The starting design is a 93-residue, all-helical minibinder, modelled against a cold shock domain-containing protein from Actinocrinis. Cold shock domains are known for binding single-stranded nucleic acids, largely through exposed aromatic residues.

Target: MSTTGTVKWFNGSKHYGFIAPDGGGRDVFVHRSALRHSGLAELQDGARVSFDLTQDAEHAFAANLVLLEAQADTKAPAETEAQAETGAHANV

Starting design: SNIAKALKKVVRELLKLLKKPPYNKDSIRRVLRKHRKRLEKFDKDEVEEIILSAIASVFQKNGGSREQFEKAADIVDEVIKEVFKEIKKEKKN

Helix 3 of the binder lies along the target's aromatic face. Near its start, D45 forms a salt bridge with the target's R32, touches H31, and hydrogen-bonds to S33 through its own backbone. Further along, E49, I50, L52, S53 and A56 cover the target's Y16, F18, F29, H31 and F61, and Q60 reaches the backbone of D27. Helix 4 adds R66 and E70 against the target's W9, F69 among Y16, F18 and F29, and D74 in a salt bridge with K14.

The structures and the verdicts here are all computed, plausible estimates from a prediction model, and nothing has been measured. Each mutant is built on the incumbent, the best design so far, and replaces it only by scoring better.

### K44R/D45Q/E49Q/L52F

What happens when helix 3 gives up two acids, D45Q and E49Q, while K44R and L52F change their neighbors? This mutant is inferior by the score, so the starting design remains the incumbent. Q45 still touches the target's H31, but the salt bridge to R32 and the backbone hydrogen bond to S33 are gone. Q49 holds on to H31 and F61 and gains a hydrogen bond to S33. F52 keeps F29 but loses Y16, and R44 makes no lasting contact. A neutral glutamine cannot pair with arginine's charge, which probably accounts for part of the loss.

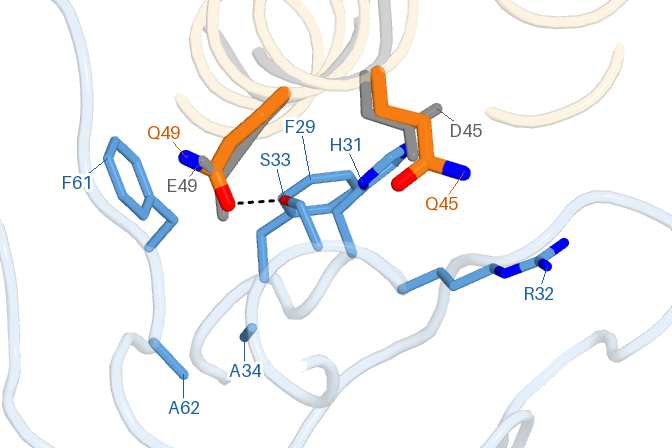
D45Q and E49Q near the target's H31, R32, S33 and F61, with the old side chains in gray, the new ones in orange and the target's residues in blue. Each close-up shows one of several predicted models, with close polar atoms joined by dashes; the discussion ignores those that don't recur across predictions.

### A4I/A6V/D26N/S57V

Can extra nonpolar bulk help, with A4I and A6V on helix 1 and S57V on helix 3, alongside D26N on helix 2? Together these mutations are predicted to be helpful, and the mutant becomes the incumbent. S57 only brushed the target's R26, E58, H59 and A60, whereas V57 sits firmly against H59 and A60. I4 grazes a slightly wider patch than A4 did, now including the target's T54 and F61. Positions 6 and 26 make no lasting contact before or after. Valine's nonpolar surface likely suits the spot beside A60 better than serine's hydroxyl, though the gain belongs to all four changes.

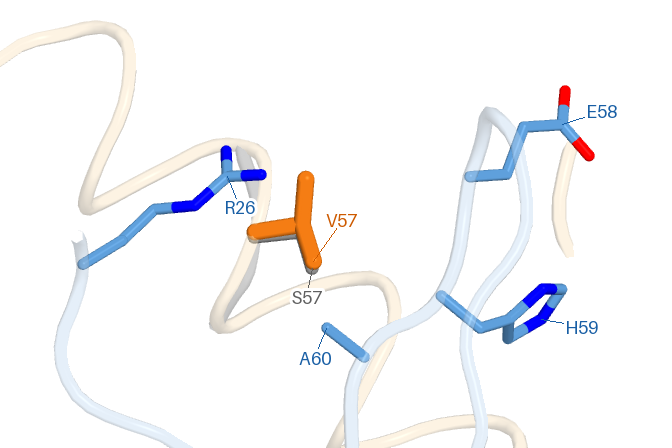
S57V beside the target's R26, E58, H59 and A60.

### D45Y/E46A/E49T/R66Q

Could an aromatic ring serve at position 45, with D45Y joined by E46A and E49T on helix 3 and R66Q on helix 4? The model says no: the combination is predicted to be very harmful, and the incumbent stays. Y45 touches the target's H31 and S33 and hydrogen-bonds to R32, but the salt bridge and the backbone bond to S33 disappear. T49 trades H31 for F29 while keeping F61. Q66 stays against W9 and even adds a hydrogen bond. E46 had only grazed S33, and A46 reaches nothing. Removing the negative charge opposite R32 is a likely cost that the new contacts do not repay.

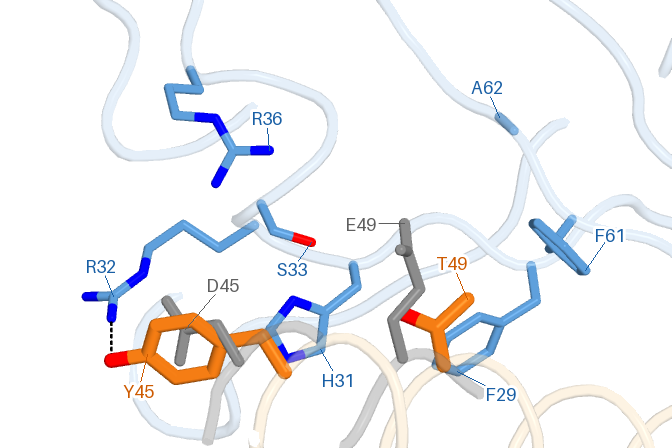
D45Y and E49T near the target's F29, H31, R32, S33 and F61.

### V11A/E49D/I50L/R66P

How much do small changes of shape matter, with V11A on helix 1, E49D and I50L on helix 3, and R66P on helix 4? By the score this mutant is far inferior, and the incumbent is kept. In the incumbent, E49 lies against the target's H31 and F61, I50 against F61 and R66 against W9, while V11 merely grazes H59. For the mutant, the model offers no pose it trusts, so there are no new contacts to compare. Which of the four mutations is responsible stays open.

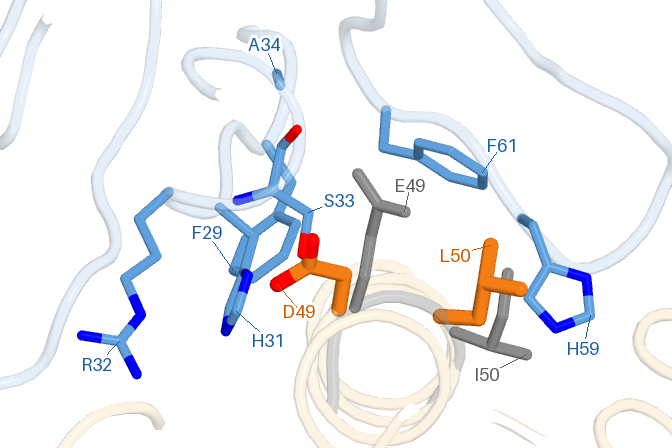
E49D and I50L laid onto the earlier design's pose, near the target's H31, H59 and F61.

### V10A/E46D/K61R/D77S

What if the charged residues on helix 3 are adjusted by E46D and K61R, with V10A on helix 1 and D77S on helix 4? The mutant is superior by the score and takes over as the incumbent. E46 had only skimmed the target's S33, while D46 forms a salt bridge with R36. R61 hydrogen-bonds to the backbone of A57, where K61 made only light contact. Positions 10 and 77 touch nothing lasting in either version. Elsewhere, the binder's R12 now pairs with the target's E58, and E49 extends to S33. The added pairings of opposite charge plausibly help, but no single mutation can be credited.

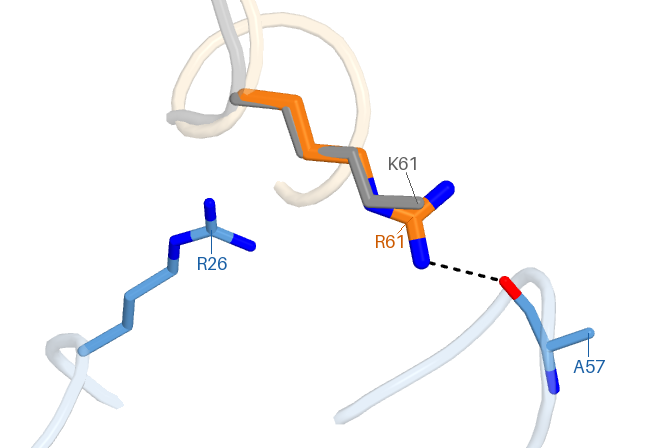
K61R beside the target's R26 and A57.

### L52V/Q60M/R61L/R66V

Would the edges of the interface do better with nonpolar side chains, through L52V, Q60M and R61L on helix 3 and R66V on helix 4? They are predicted to be harmful, so the incumbent holds its place. V52 still covers the target's Y16 and F29. M60 touches F18, R26 and D27 but loses Q60's hydrogen bond to the backbone of D27, and L61 loses the one to the backbone of A57. V66 only skims W9, which R66 had covered. Nonpolar side chains cannot replace those two hydrogen bonds, a likely part of the cost.

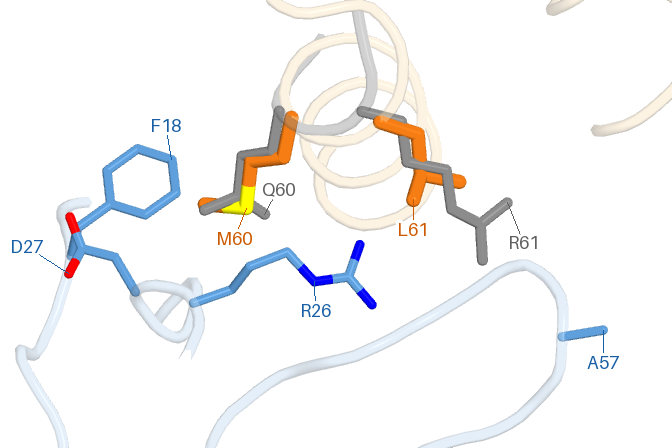
Q60M and R61L near the target's F18, R26, D27 and A57.

### D46K/L52K/V57T/R61E

Can helix 3 tolerate a rearrangement of charge and polarity, by D46K, L52K, V57T and R61E? It is predicted to be badly harmful, and the incumbent is unchanged. K46 loses the salt bridge to the target's R36. K52 still lies along Y16 and F29. T57 gains a hydrogen bond to the backbone of A60 but no longer covers H59, and E61 exchanges the bond to A57 for a salt bridge with R26. Lysine at 46 carries the same charge as R36, so the lost pairing there is one probable cause among several.

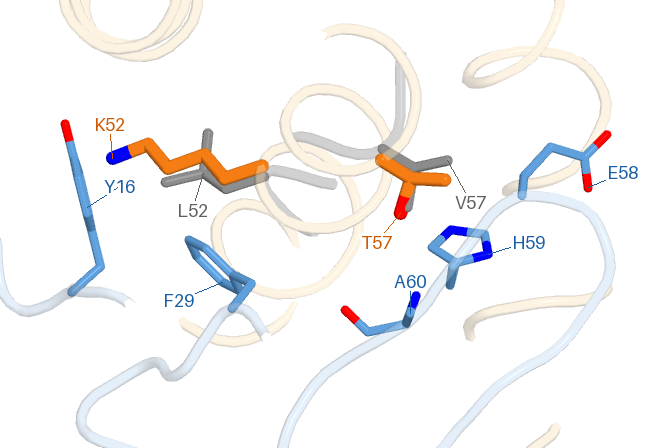
L52K and V57T near the target's Y16, F29, E58, H59 and A60.

### D45N/I50V/Q60Y/R61F

Is the shape of aspartate enough without its charge, as in D45N, when I50V, Q60Y and R61F also alter helix 3? This mutant falls far below the incumbent, which stays. N45 keeps its backbone hydrogen bond to the target's S33 but loses H31 and the salt bridge to R32. V50 slips off the target's F61 and only grazes H59. The new aromatic residues at 60 and 61 both lie against R26, while the hydrogen bonds to the backbones of D27 and A57 vanish. Asparagine is close to aspartate in size but neutral, so charge at 45 probably matters.

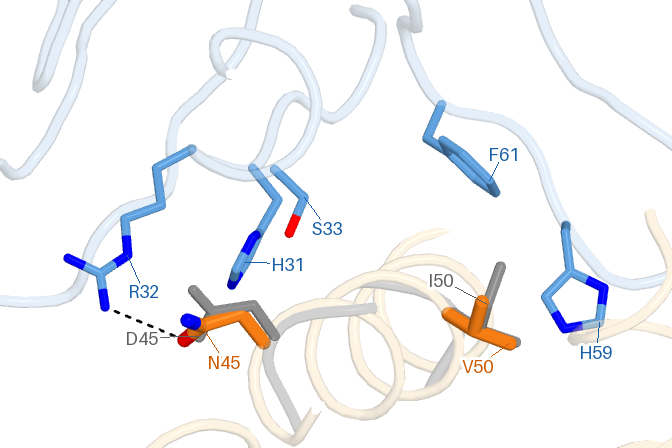
D45N and I50V near the target's H31, R32, S33, H59 and F61.

### N26D/H35N/E48A/E70I

Are the acids E48 and E70 essential, or can E48A and E70I stand in for them, with N26D and H35N on helix 2? The change is predicted to be harmless: the mutant scores about level, so the incumbent is retained. A48 still touches the target's H31 but gives up E48's hydrogen bond to it. I70 stays on W9 and loses Y16. The two helix 2 positions make no lasting contact in either version. Either these losses are cheap or something offsets them; the contacts do not say which.

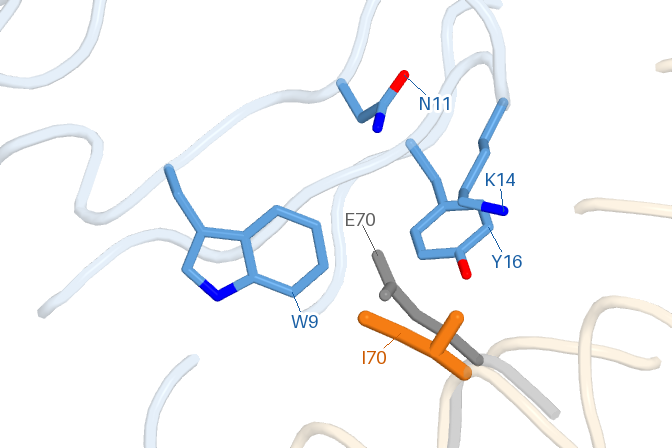
E70I near the target's W9, N11, K14 and Y16.

### I50N/R61Y/R66F/F69W

How does the aromatic face respond to a polar I50N, when R61Y, R66F and F69W add larger rings? It responds poorly, with an inferior score, and the incumbent carries on. N50 leaves the target's F61 and hydrogen-bonds to H59 instead. Y61 rests on R26 and loses the bond to A57. F66 remains on W9, and W69 still covers Y16, F18 and F29, though A73 loses its contact with Y16. Polar asparagine is a weaker match than isoleucine for the ring of the target's F61, which may explain some of the drop.

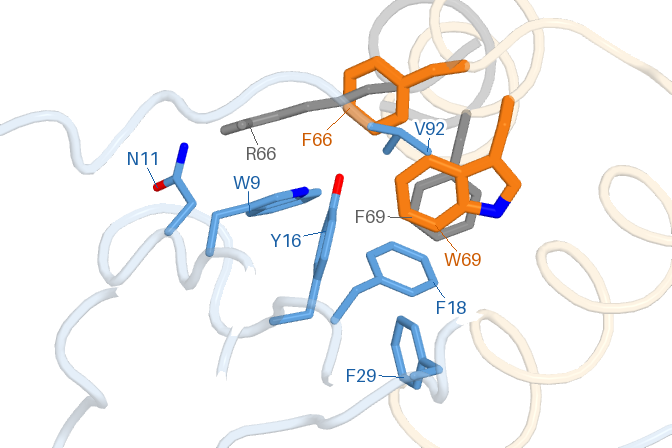
R66F and F69W near the target's W9, Y16, F18 and F29.

### A54V/R61V/R66Q/F69L

Does F69 need its ring, or will F69L do, with A54V and R61V on helix 3 and R66Q on helix 4? The set is predicted to be strongly harmful, and the incumbent survives. L69 touches only the target's F18, where F69 also covered Y16 and F29, and the neighboring L52 loses Y16 too. V54 gains H59, Q66 keeps W9, and V61 loses the bond to A57. Leucine has no aromatic ring to set against the target's, a plausible reason for the thinner contact.

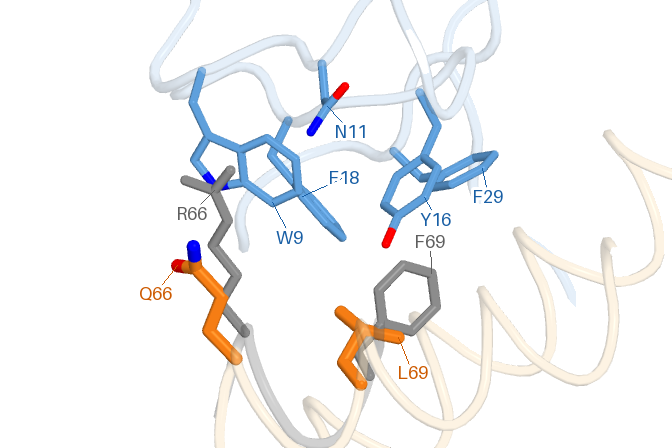
R66Q and F69L near the target's W9, Y16, F18 and F29.

### D45E/A54E/R66L/F69W

If position 45 wants a negative charge, will D45E satisfy it, alongside A54E, R66L and F69W? Not in this company: the mutant is far inferior, and the incumbent stays. E45 keeps the salt bridge with the target's R32 but loses H31 and the backbone hydrogen bond to S33. E54 has no lasting contact, and the salt bridge between the binder's R12 and the target's E58 is lost. L66 and W69 keep the contacts of the residues they replace. Glutamate is longer than aspartate, so the right charge may come with the wrong fit.

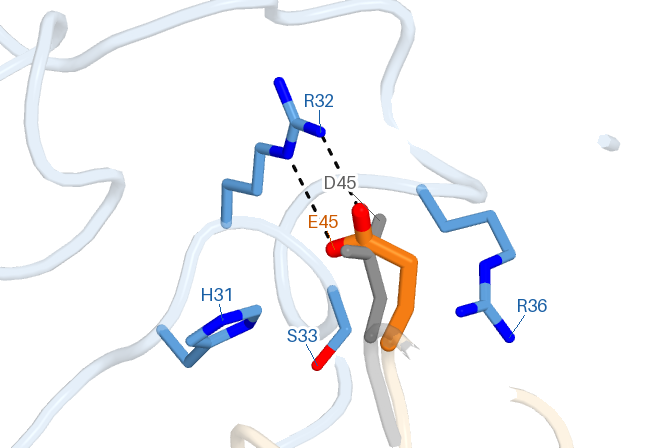
D45E near the target's H31, R32, S33 and R36.

### R12N/D46H/L52F/V57I

Can the interface spare two charged residues, in R12N and D46H, while L52F and V57I enlarge nonpolar ones? The answer is an inferior score, and the incumbent is not displaced. N12 only grazes the target's E58, and H46 only skims S33 and R36, so both salt bridges are gone. F52 still covers Y16 and F29. I57 keeps H59 and A60 but loses E58. Those two missing charge pairs are the likeliest cost, since the larger nonpolar side chains keep most of their contacts.

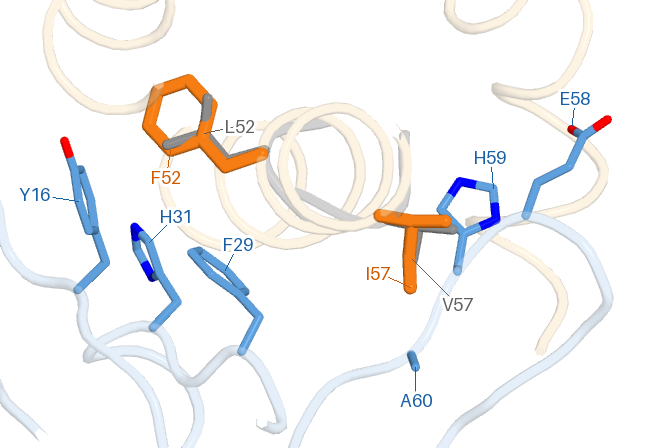
L52F and V57I near the target's Y16, F29, H59 and A60.

### K19E/Y23F/D43E/I50V

What does I50V do when its companions, K19E, Y23F and D43E, all sit in loops? Very little: the mutant ranks about even with the incumbent, which is kept. V50 still rests on the target's F61. Positions 19 and 23 have no lasting contact, and D43's light touch on R36 disappears with E43. Nearby, V57 loses A60, while E70 gains a hydrogen bond to N11. Valine is nonpolar like isoleucine, only slightly smaller, which fits the muted effect.

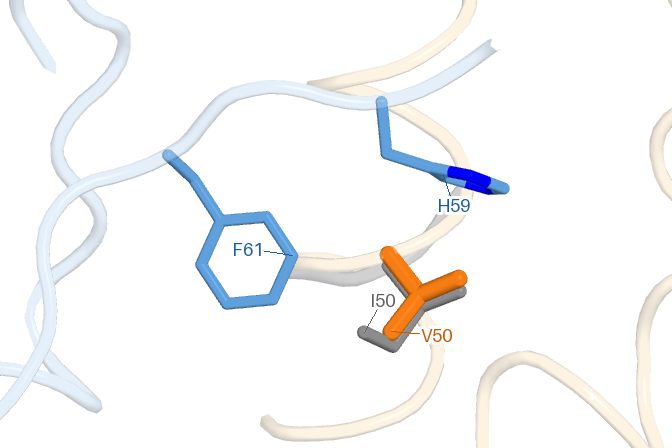
I50V near the target's H59 and F61.

### D45H/S53D/F69Y/D74R

What if charge is altered on both helices, by D45H and S53D on helix 3 and F69Y and D74R on helix 4? The mutant is predicted to be severely harmful, and the incumbent remains. In the incumbent, S53 nestles against the target's F29 and F61, and D74 forms a salt bridge with K14. The mutant has no pose the model trusts, so its contacts cannot be read. R74 would bring a positive charge toward the positive K14, one possible contributor among four.

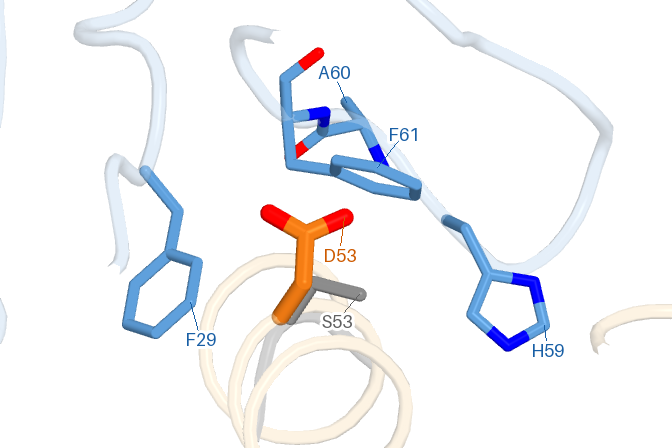
S53D laid onto the earlier design's pose, near the target's F29, A60 and F61.

### E49R/L52I/Q60L/E70D

Does E49 depend on its charge, given E49R with L52I, Q60L and E70D? The combination lands far below the incumbent, which stays in place. R49 still touches the target's H31 and F61 and hydrogen-bonds to S33, but it now sits near the like-charged R36. I52 keeps Y16 and F29. L60 moves to F18, losing R26 and the bond to D27, and the shorter D70 loses W9. Repulsion between R49 and R36 is a reasonable suspect.

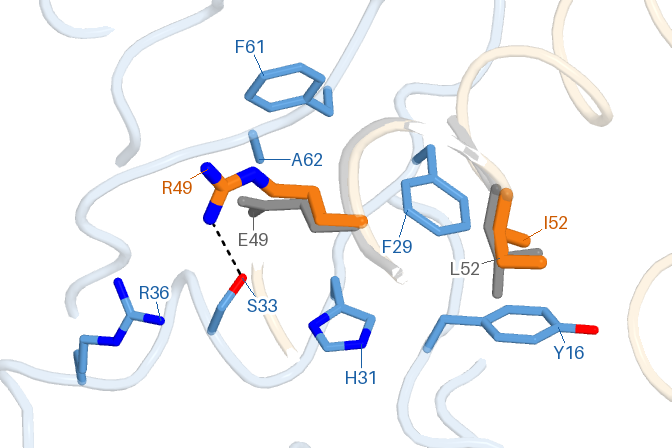
E49R and L52I near the target's Y16, F29, H31, S33, R36 and F61.

### I4N/D45P/L52Y/D74G

Can new contacts from I4N and L52Y make up for D45P and D74G? They cannot, by the model's estimate: the mutant is far inferior, and the incumbent stands. N4 gains a hydrogen bond to the target's D56, and Y52 adds H31 to Y16 and F29. But P45 only brushes H31, S33 and R36, and G74 only grazes K14. Neither proline nor glycine has a charged side chain, so the salt bridges to R32 and K14 are both lost, which probably outweighs the gains.

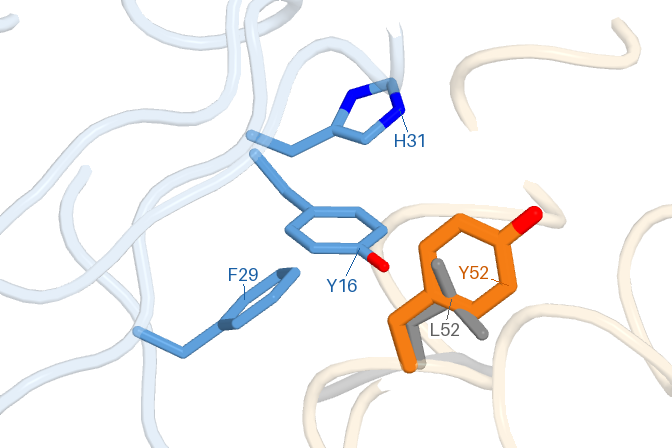
L52Y near the target's Y16, F29 and H31.

### The best design

The overall best is the V10A/E46D/K61R/D77S mutant, which also carries A4I/A6V/D26N/S57V. It is predicted to be better than the starting design.

Final design: SNIIKVLKKAVRELLKLLKKPPYNKNSIRRVLRKHRKRLEKFDKDDVEEIILSAIAVVFQRNGGSREQFEKAADIVSEVIKEVFKEIKKEKKN

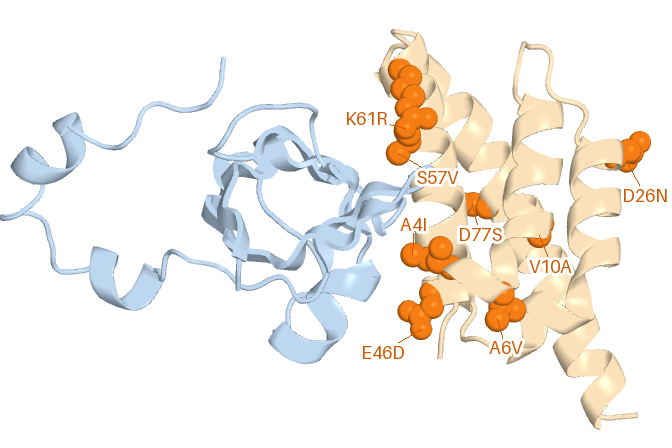
The whole final complex, with the target in pale blue, the binder in pale orange and the side chains that differ from the start as orange spheres.

### What this target wants from a binder

The predictions favor a negative charge at the start of helix 3. D45 faces the target's R32, and all six replacements tried there came in losing mutants, even glutamate, which kept the salt bridge. D46, opposite R36, also looks worth keeping, as do E49 and, on helix 4, D74 near K14. Positive charge at 46, 49 or 74 appeared only in heavily losing sets.

The middle of helix 3 wants nonpolar side chains against the target's aromatic face. L52 lost with every substitute, though always in company and often with its contacts intact, so its exact preference is uncertain. Position 50 accepts valine in one setting, while asparagine came with a loss. Valine at 57 suits H59 and A60. On helix 4, F69 is the safest choice among Y16, F18 and F29: tryptophan kept those contacts, but in losing sets.

At the far end of helix 3, Q60 and R61 are favored for their hydrogen bonds to the backbones of D27 and A57, which the nonpolar and aromatic replacements lost. R66 against W9 is best left alone, though its own role was never isolated. E48 and E70 look more forgiving, since losing both acids together was predicted to be harmless.